# Side-chain swaps in a minibinder against a bacterial flavin reductase domain protein

The target is a bacterial FMN-binding flavin reductase domain protein.

Target sequence: MAGKVSQGFLDAQAEFVQRVSGDWALVTAGTEQDGWNTMTIGWGEAGMLWSLPTVTVYVHPWRYTHQFLLDNDYFTVQLFDNEHKHDLGVLGSKSGRDGDKVALTSLTPKAIEHGMTFEEATTTLVCRKIYTHAIDLDAMAPDIRERLGAFYAEEGHTFFVGELVDVL

Starting minibinder: MDEEIFVTAVTITRDGRPTATTEDPRTFDEDDADGFEVDDDNNLVFYKDDEILFIVDAQLLFG

The two are predicted to dock like this:
Amino acid sequence: MAGKVSQGFLDAQAEFVQRVSGDWALVTAGTEQDGWNTMTIGWGEAGMLWSLPTVTVYVHPWRYTHQFLLDNDYFTVQLFDNEHKHDLGVLGSKSGRDGDKVALTSLTPKAIEHGMTFEEATTTLVCRKIYTHAIDLDAMAPDIRERLGAFYAEEGHTFFVGELVDVL
Amino acid sequence: MDEEIFVTAVTITRDGRPTATTEDPRTFDEDDADGFEVDDDNNLVFYKDDEILFIVDAQLLFG
């Protein structure tokens, strides 16, 4: 059926939204050949933008992964079973600047067509970056701005809108 | 210093590493800890010498 969004894409988008906050996820950018990095995320969105199925991730400019997201046309998002929850804690609290943080986990990196994933991921969302912008702190609802302001007072997250192009 | 110190906020440095802030103005670094566990409320509970050093809210950290 030409032009129809696959049920597999819809199911993966719903899974991401259902699980990102409680189970967390990884966002990964770069390639085996050119270098890559990953970090844990607890926020994200899925939807339709410009008639494309999308996945949107939010990464603060101070994160090491941020540069990899800027420099690459694709990013990937991974979901895991609960047995890897501690591994996600490691990847969200340590920086790749300080060494190979993935080696501190039980996760096995795996090269794929548009970047990297992990053998242990139960779902991988492959996303083509279609829009990038920074959150304008002055546009935030006042109560949200106040709650987040102590952490992120000087600079908003960059959000990366990705067209969902594959689900692994 | 018998009270548990609960971190309700985390300051992210330019290195992307969490720096804990408590009601006591001391600053904690996750590198000061022996490790962490994830509790039932999705907090990262960092410990040193089997004592809680600080607790980080993952909802704020993983943004």
């Amino acid at each position: 059926m030409a032009g129809k969004v696959s049920q597999g894409f819809l199911d993966a988008q719903a899974e991401f939204v259902q699980r990102v906050s409680g189970d967390w996820a990884l966002v990964t950018a770069g390639t085996e050949q050119d270098g890559w990095n990953t970090m844990t995320i607890g926020w994200g969105e899925a939807g339709m933008l410009w008639s494309l199925p999308t996945v949107t991730v939010y990464v603060h400019p101070w994160r090491y992964t941020h540069q990899f997201l800027l420099d690459n046309d694709y990013f990937t998002v991974q979901l895991f079973d609960n047995e890897h929850k501690h591994d996600l804690g490691v990847l969200g609290s340590k920086s790749g600047r300080d060494g190979d943080k993935v080696a501190l986990t039980s996760l096995t990196p795996k090269a794929i067509e548009h970047g990297m994933t992990f053998e242990e991921a139960t779902t991988t969302l492959v996303c083509r970056k279609i829009y990038t912008h920074a959150i304008d702190l002055d546009a935030m609802a006042p109560d949200i701005r106040e709650r987040l302001g102590a952490f992120y007072a000087e600079e908003g997250h960059t959000f990366f809108v990705g067209e969902l192009v594959d689900v692994l | 210093m018998d009270e548990e110190i609960f971190v309700t906020a985390v300051t992210i440095t330019r290195d992307g590493r969490p720096t804990a802030t408590t009601e006591d103005p001391r600053t904690f670094d996750e590198d000061d800890a022996d490790g962490f566990e994830v509790d039932d409320d999705n907090n990262l509970v960092f410990y040193k010498d089997d004592e809680i050093l600080f607790i980080v809210d993952a909802q704020l950290l993983f943004g």

All structures and binding effects here are model predictions, not experimental findings.

## Step 1: F36L + Q59F

Would F36L + Q59F be predicted to mature affinity? No, it erodes it.

The binder's F36 lies against the target's H86, G89 and V90. Leucine keeps the backbone hydrogen bond to H86 but no longer rests against that residue. In the binder's helix, F59 trades glutamine's hydrogen bonds to target S21 and W43 for contact with W43, R147 and L148. Binder D15 also approaches the like-charged target D98. Any of these changes could contribute, and the starting design remains the current lead.

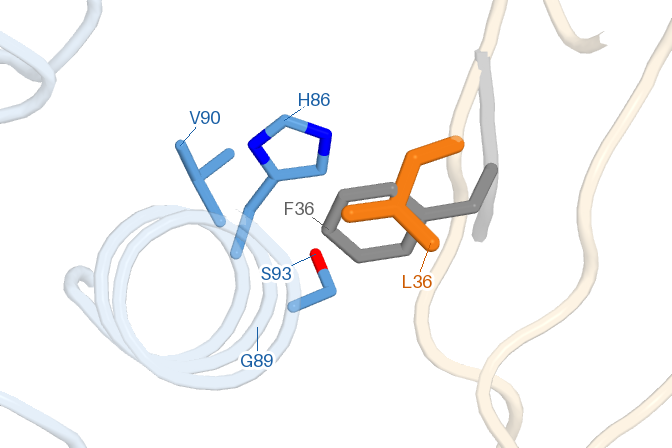
F36L beside target H86, G89, V90 and S93, with the old side chain gray, the new one orange and target residues blue. Each close-up shows one of several predicted models, with close polar atoms joined by dashes; the discussion ignores those that don't recur across predictions.

## Step 2: R17G + F36V

If the current lead acquires R17G + F36V, which way does predicted binding move? Sharply downward.

Glycine removes the salt bridge from binder R17 to target D98. Valine at 36 keeps its backbone bond, but its short side chain reaches only target V90. Binder E30 also loses its salt bridge to target K94. Giving up charge pairs and buried surface together plausibly explains the drop.

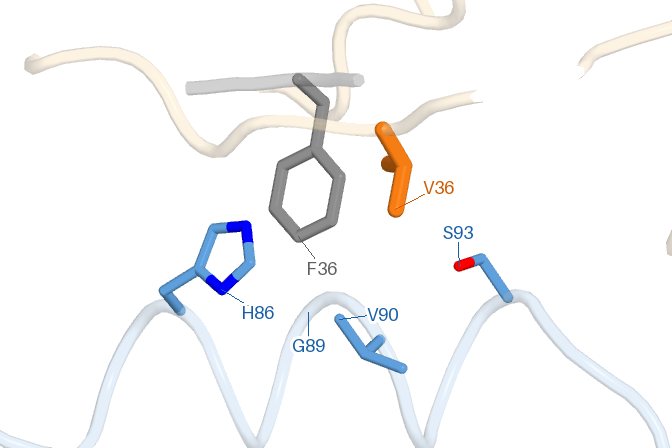
F36V with target H86, G89, V90 and S93.

## Step 3: A9I + E30Y

Is the A9I + E30Y version expected to bind better than the current lead? No, they are on par.

Though larger than alanine, binder I9 loses touch with target F151. Y30 exchanges the salt bridge to target K94 for contact with S93. The pose shifts, taking binder I12 and R14 away from target W62. The contacts do not explain the tie, but it suggests that the K94 bridge is dispensable. Neither swap is kept.

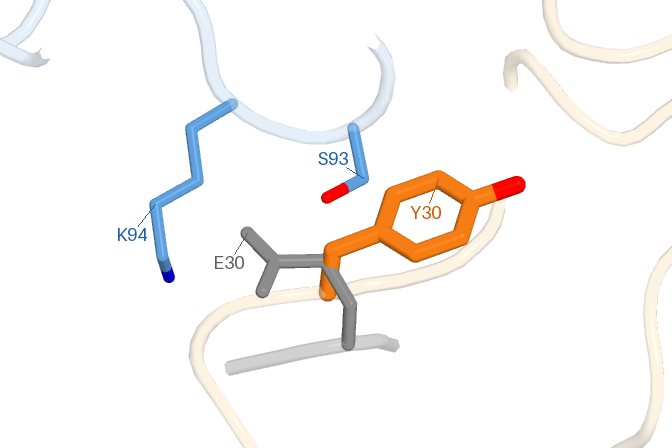
E30Y with target S93 and K94.

## Step 4: T13V + F62Y

Does T13V + F62Y weaken or strengthen the modelled association? It weakens it.

Binder F62 sits among target W24, T40, I41 and G92, its backbone hydrogen-bonded to that of G42. Tyrosine preserves all this, while valine at 13 loses threonine's faint contact with target W62. The binder shifts, pulling I12 and R14 off W62 and bringing its N-terminal residues onto the target. The added hydroxyl may suit the pocket poorly, though T13V could also be responsible.

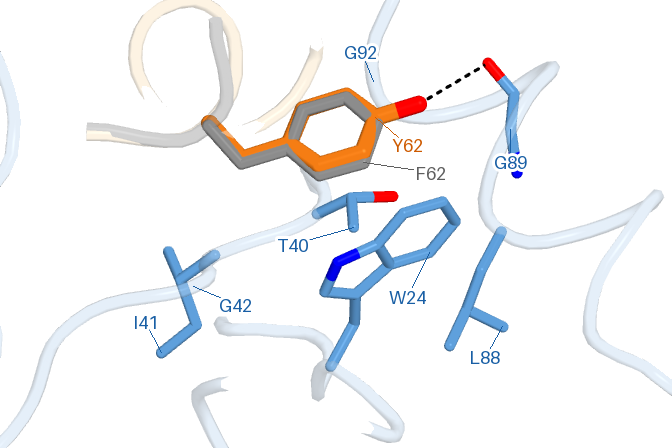
F62Y among target W24, T40, I41, G42, L88, G89 and G92.

## Step 5: T11I + P18F

Would T11I + P18F count as affinity-maturing in the model? Yes, it improves affinity.

Binder I11 only grazes target A150, where threonine grazed A150 and F151. F18 meets target S93, as proline did. Binder I12 gains contact with target R63, while binder L60 loses its backbone bond to target Y152. These small changes say little about the gain. Both new residues suit β-strands, and proline does not, so better-formed strands are one possibility. This design becomes the current lead.

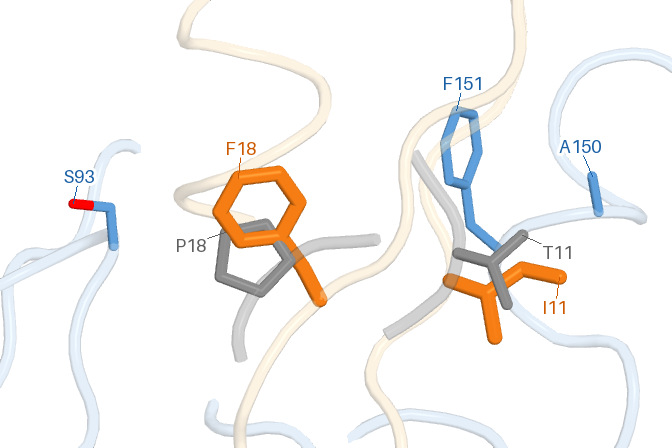
T11I and P18F with target S93, A150 and F151.

## Step 6: F62H + G63E

Suppose the current lead takes on F62H + G63E: where does computed binding go? Steeply down.

Binder H62 keeps the ring's neighbours but loses the backbone bond to target G42. E63 gives up glycine's bond to target H157, lies against I41, G42, W43 and Y58, and hydrogen-bonds to the backbones of G42, W43 and H60. Why might a busier interface do worse? Burying polar or charged groups means stripping away their water, a cost the new bonds may not repay.

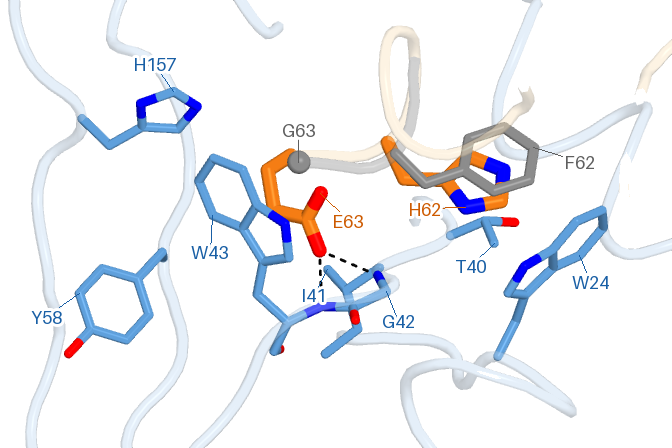
F62H and G63E with target W24, T40, I41, G42, W43, Y58 and H157.

## Step 7: V10Y + F62M

Does the V10Y + F62M version make a better predicted binder than the current lead? No, a far poorer one.

Binder Y10 touches target F151 just as valine did, and M62 retains phenylalanine's partners and backbone bond, so the contacts offer no explanation. Flexible methionine may fill the space beside target W24 less well than a flat ring, or tyrosine may be too bulky at 10.

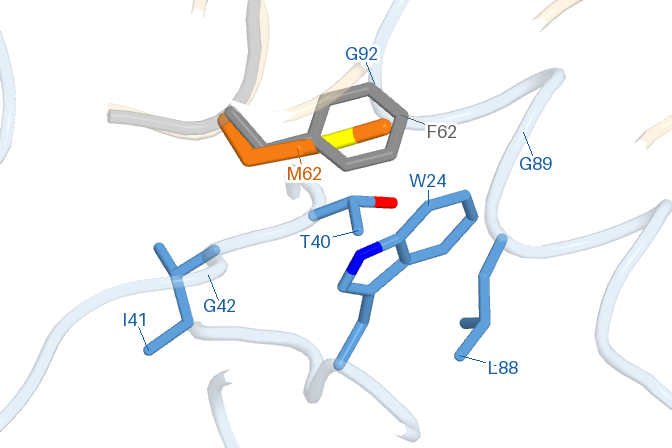
F62M among target W24, T40, I41, G42, L88, G89 and G92.

## Step 8: D15E + F36L

Is D15E + F36L predicted to weaken or strengthen the association? It does neither.

Binder residue 15 bonds to target R97 through its backbone, which glutamate does as readily as aspartate. L36 again draws back from target H86 while keeping its backbone bond and its contact with G89 and V90. Binder E30 loses its salt bridge, and L60 regains its bond to target Y152. Leucine thus looks tolerable at 36, which casts suspicion on Q59F in step 1. The current lead stands.

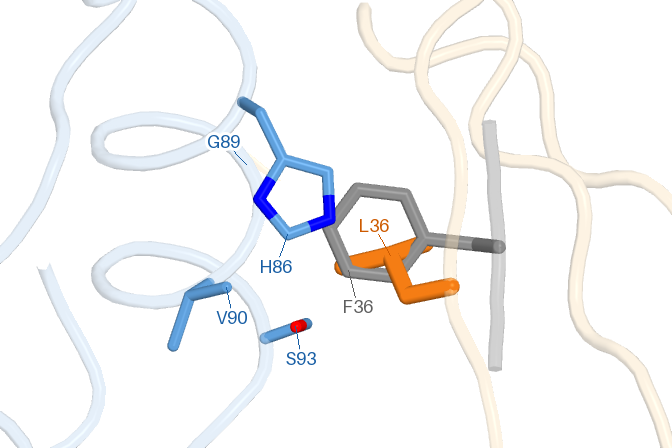
F36L with target H86, G89, V90 and S93.

## Step 9: I12V + T13V

Should we expect I12V + T13V to mature affinity? No, predicted affinity falls.

In the current lead, binder I12 spans target H60, W62 and R63. Valine, a carbon shorter, reaches only W62. Position 13 skims W62 before and after, and binder R14 loses its hold on that ring. Reduced reach at 12 is a reasonable explanation, although T13V was also part of the decline in step 4.

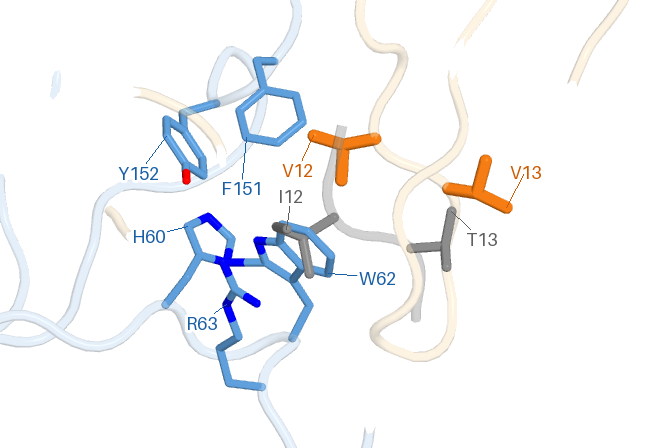
I12V and T13V with target H60, W62, R63, F151 and Y152.

## Step 10: I11K + I12L

With I11K + I12L added to the current lead, which direction does modelled binding take? Upward.

Binder L12 keeps target H60, W62 and R63, extends to F151 and Y152, and forms a backbone-to-backbone hydrogen bond with F151. K11 merely brushes target A150 and F151. The binder's G63 switches its bonding from target H157 to R63 and Y152, and L60 bonds to Y152 again. Leucine branches farther from the backbone than isoleucine and seems to fit this aromatic cluster better, though lysine may share the credit. Both swaps enter the current lead.

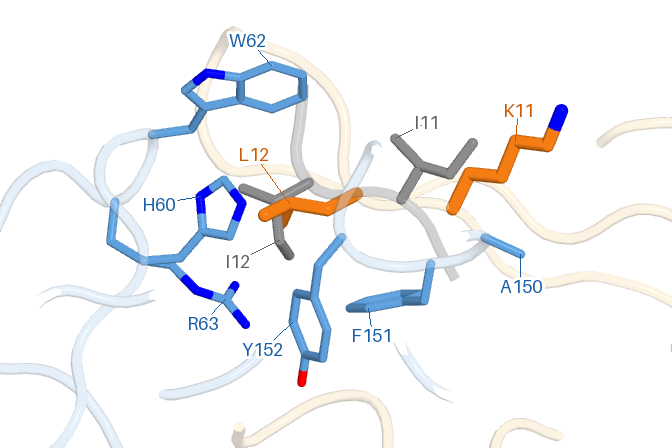
I12L and I11K with target H60, W62, R63, A150, F151 and Y152.

## Step 11: F36L + F62I

Does the model rate the F36L + F62I version a better binder than the current lead? No, a poorer one.

Binder L36 once more pulls back from target H86. I62 stays among target W24, T40, I41 and G92, but loses G89 and the backbone bond to G42. Since F36L was tolerated in step 8, position 62 is the likelier cause: a hydrophobic side chain may not suffice there without the ring's shape.

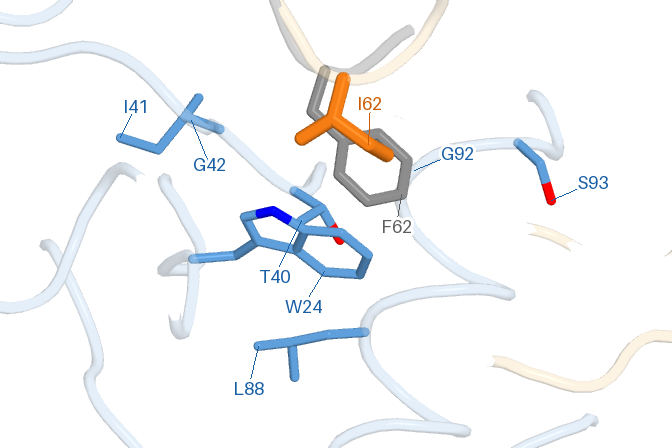
F62I among target W24, T40, I41, G42, L88, G92 and S93.

## Step 12: R14N + L44I

What does R14N + L44I do to the predicted association? It weakens it greatly.

Binder N14 still touches target W62. I44 settles against target W24, where leucine lightly met W24, G89 and S93. Binder E30 leaves target K94, and L61 leaves S93. These changes hardly account for so large a fall. Arginine can lay its positive charge over a tryptophan ring, which asparagine cannot, and that may be part of it.

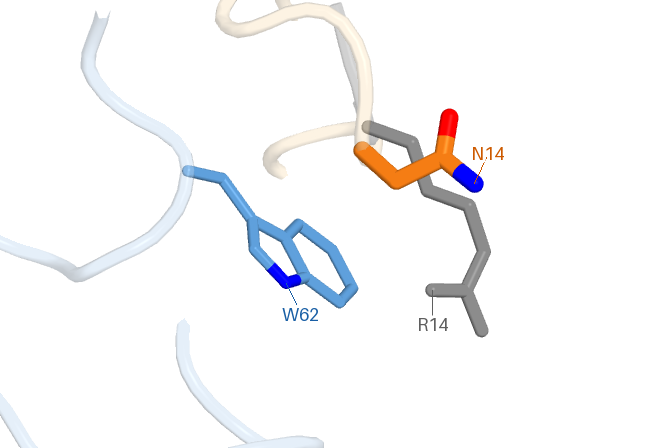
R14N beside target W62.

## Step 13: R17K + L61F

Is R17K + L61F an affinity-maturing change, by prediction? No, affinity declines.

Binder K17 preserves the salt bridge to target D98. F61 keeps the backbone bond to target R63 but loses leucine's contact with S93, and neighbouring binder G63 loses its bond to target Y152. The ring may fit poorly at the end of the helix, or lysine may be a weaker partner for D98.

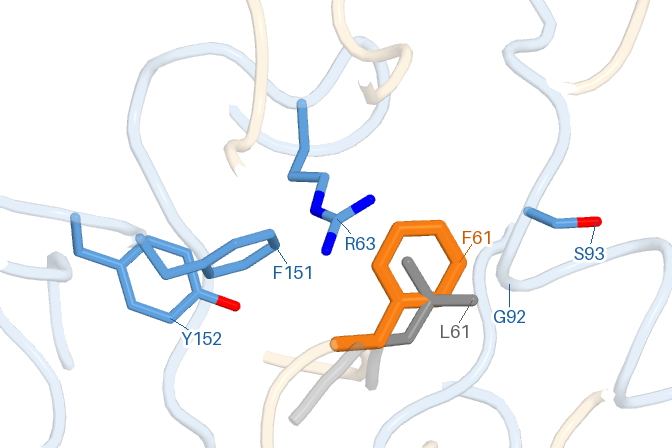
L61F with target R63, G92, S93, F151 and Y152.

## Step 14: F36S + V38M

Imagine the current lead with F36S + V38M: which way is binding expected to move? A long way down.

Small, polar serine at binder position 36 makes no lasting contact with the target. M38 keeps target W24, leaves K85 and reaches toward H86 and G89, which F36 used to cover. Binder N42 loses its bond to target G22. Methionine apparently cannot compensate, and together with step 2 this suggests that position 36 needs hydrophobic bulk.

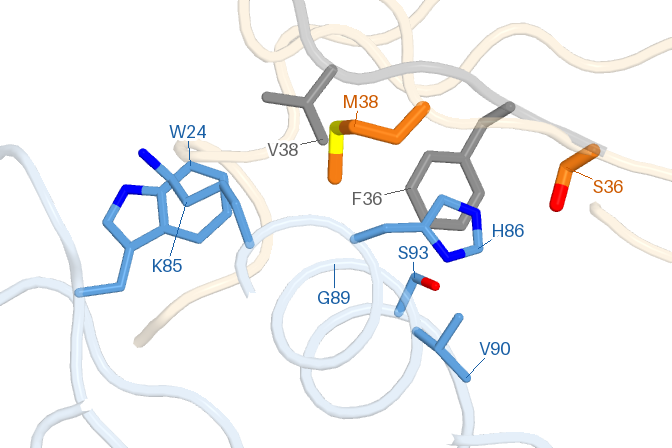
V38M and F36S with target W24, K85, H86, G89, V90 and S93.

## Step 15: R14E + V38A

Would the R14E + V38A version be a better binder than the current lead in the model? No, it is worse.

Binder E14 stays against target W62, but with its charge reversed. A38 keeps target K85 and no longer reaches W24. Binder N42 trades hydrogen bonds with target G22 and K85 for bonds with S21 and W24. Both swaps alter what lies against a target tryptophan, and either could be costly.

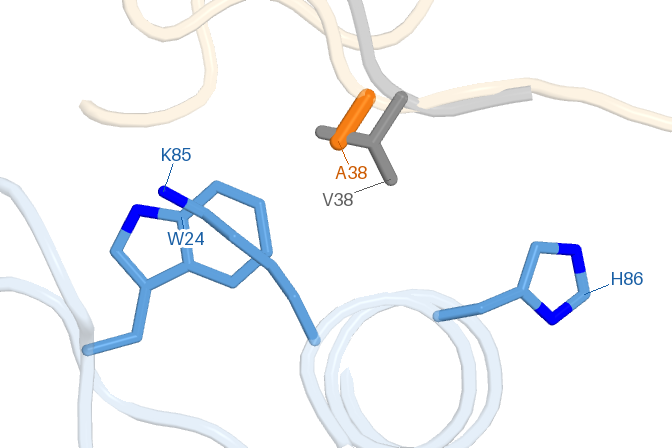
V38A with target W24, K85 and H86.

## Step 16: L12R + L61E

Does L12R + L61E loosen or tighten the computed association? It loosens it severely.

Binder R12 gains a hydrogen bond to the backbone of target G92, but abandons H60, F151 and Y152 and brings its positive charge close to R63. E61 keeps its backbone bond to target R63 and loses S93. The binder's links from D15 to target R97 and from R17 to D98 also break. Charge probably suits these leucine sites poorly, and both swaps are dropped.

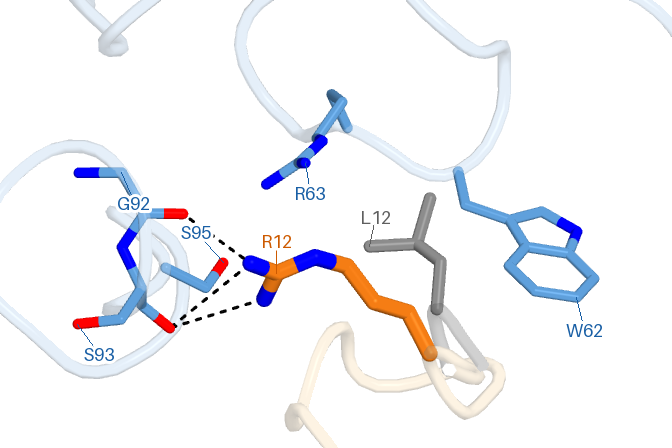
L12R, with the old binder laid onto the new pose, beside target W62, R63, G92, S93 and S95.

## The final design and what the target wants

The best design comes from step 10 and carries T11K + I12L + P18F relative to the start. It is predicted to bind far better than the starting design, with a confidently modelled interface.

Final minibinder: MDEEIFVTAVKLTRDGRFTATTEDPRTFDEDDADGFEVDDDNNLVFYKDDEILFIVDAQLLFG

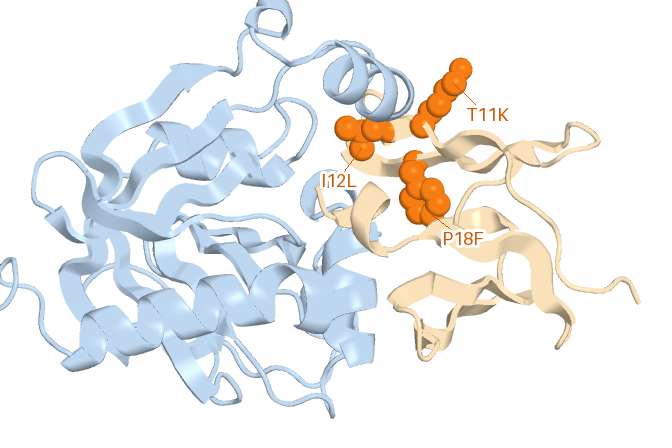
The final complex, with the target pale blue, the binder pale orange and side chains that differ from the start as orange spheres.

Because swaps came in pairs, individual preferences are inferences. The predictions favor an interface carried by hydrophobic binder residues: leucine at 12 among target H60, W62, R63, F151 and Y152; phenylalanine at 62 among W24, T40, I41, G89 and G92; and phenylalanine, or perhaps leucine, at 36 over G89 and V90.

Around these, they favor keeping binder V38 against target W24, R14 against W62, R17 paired with D98, and L61 against S93, along with L44, Q59 and the terminal glycine. Binder positions 9, 15 and 30 look more forgiving.

They disfavor shortening 12, making 36 or 38 small, putting charge at 12, 61 or 63, and every replacement tried at 62. What this target appears to reward is a close fit against its aromatic residues, and extra contacts alone do not guarantee better predicted binding.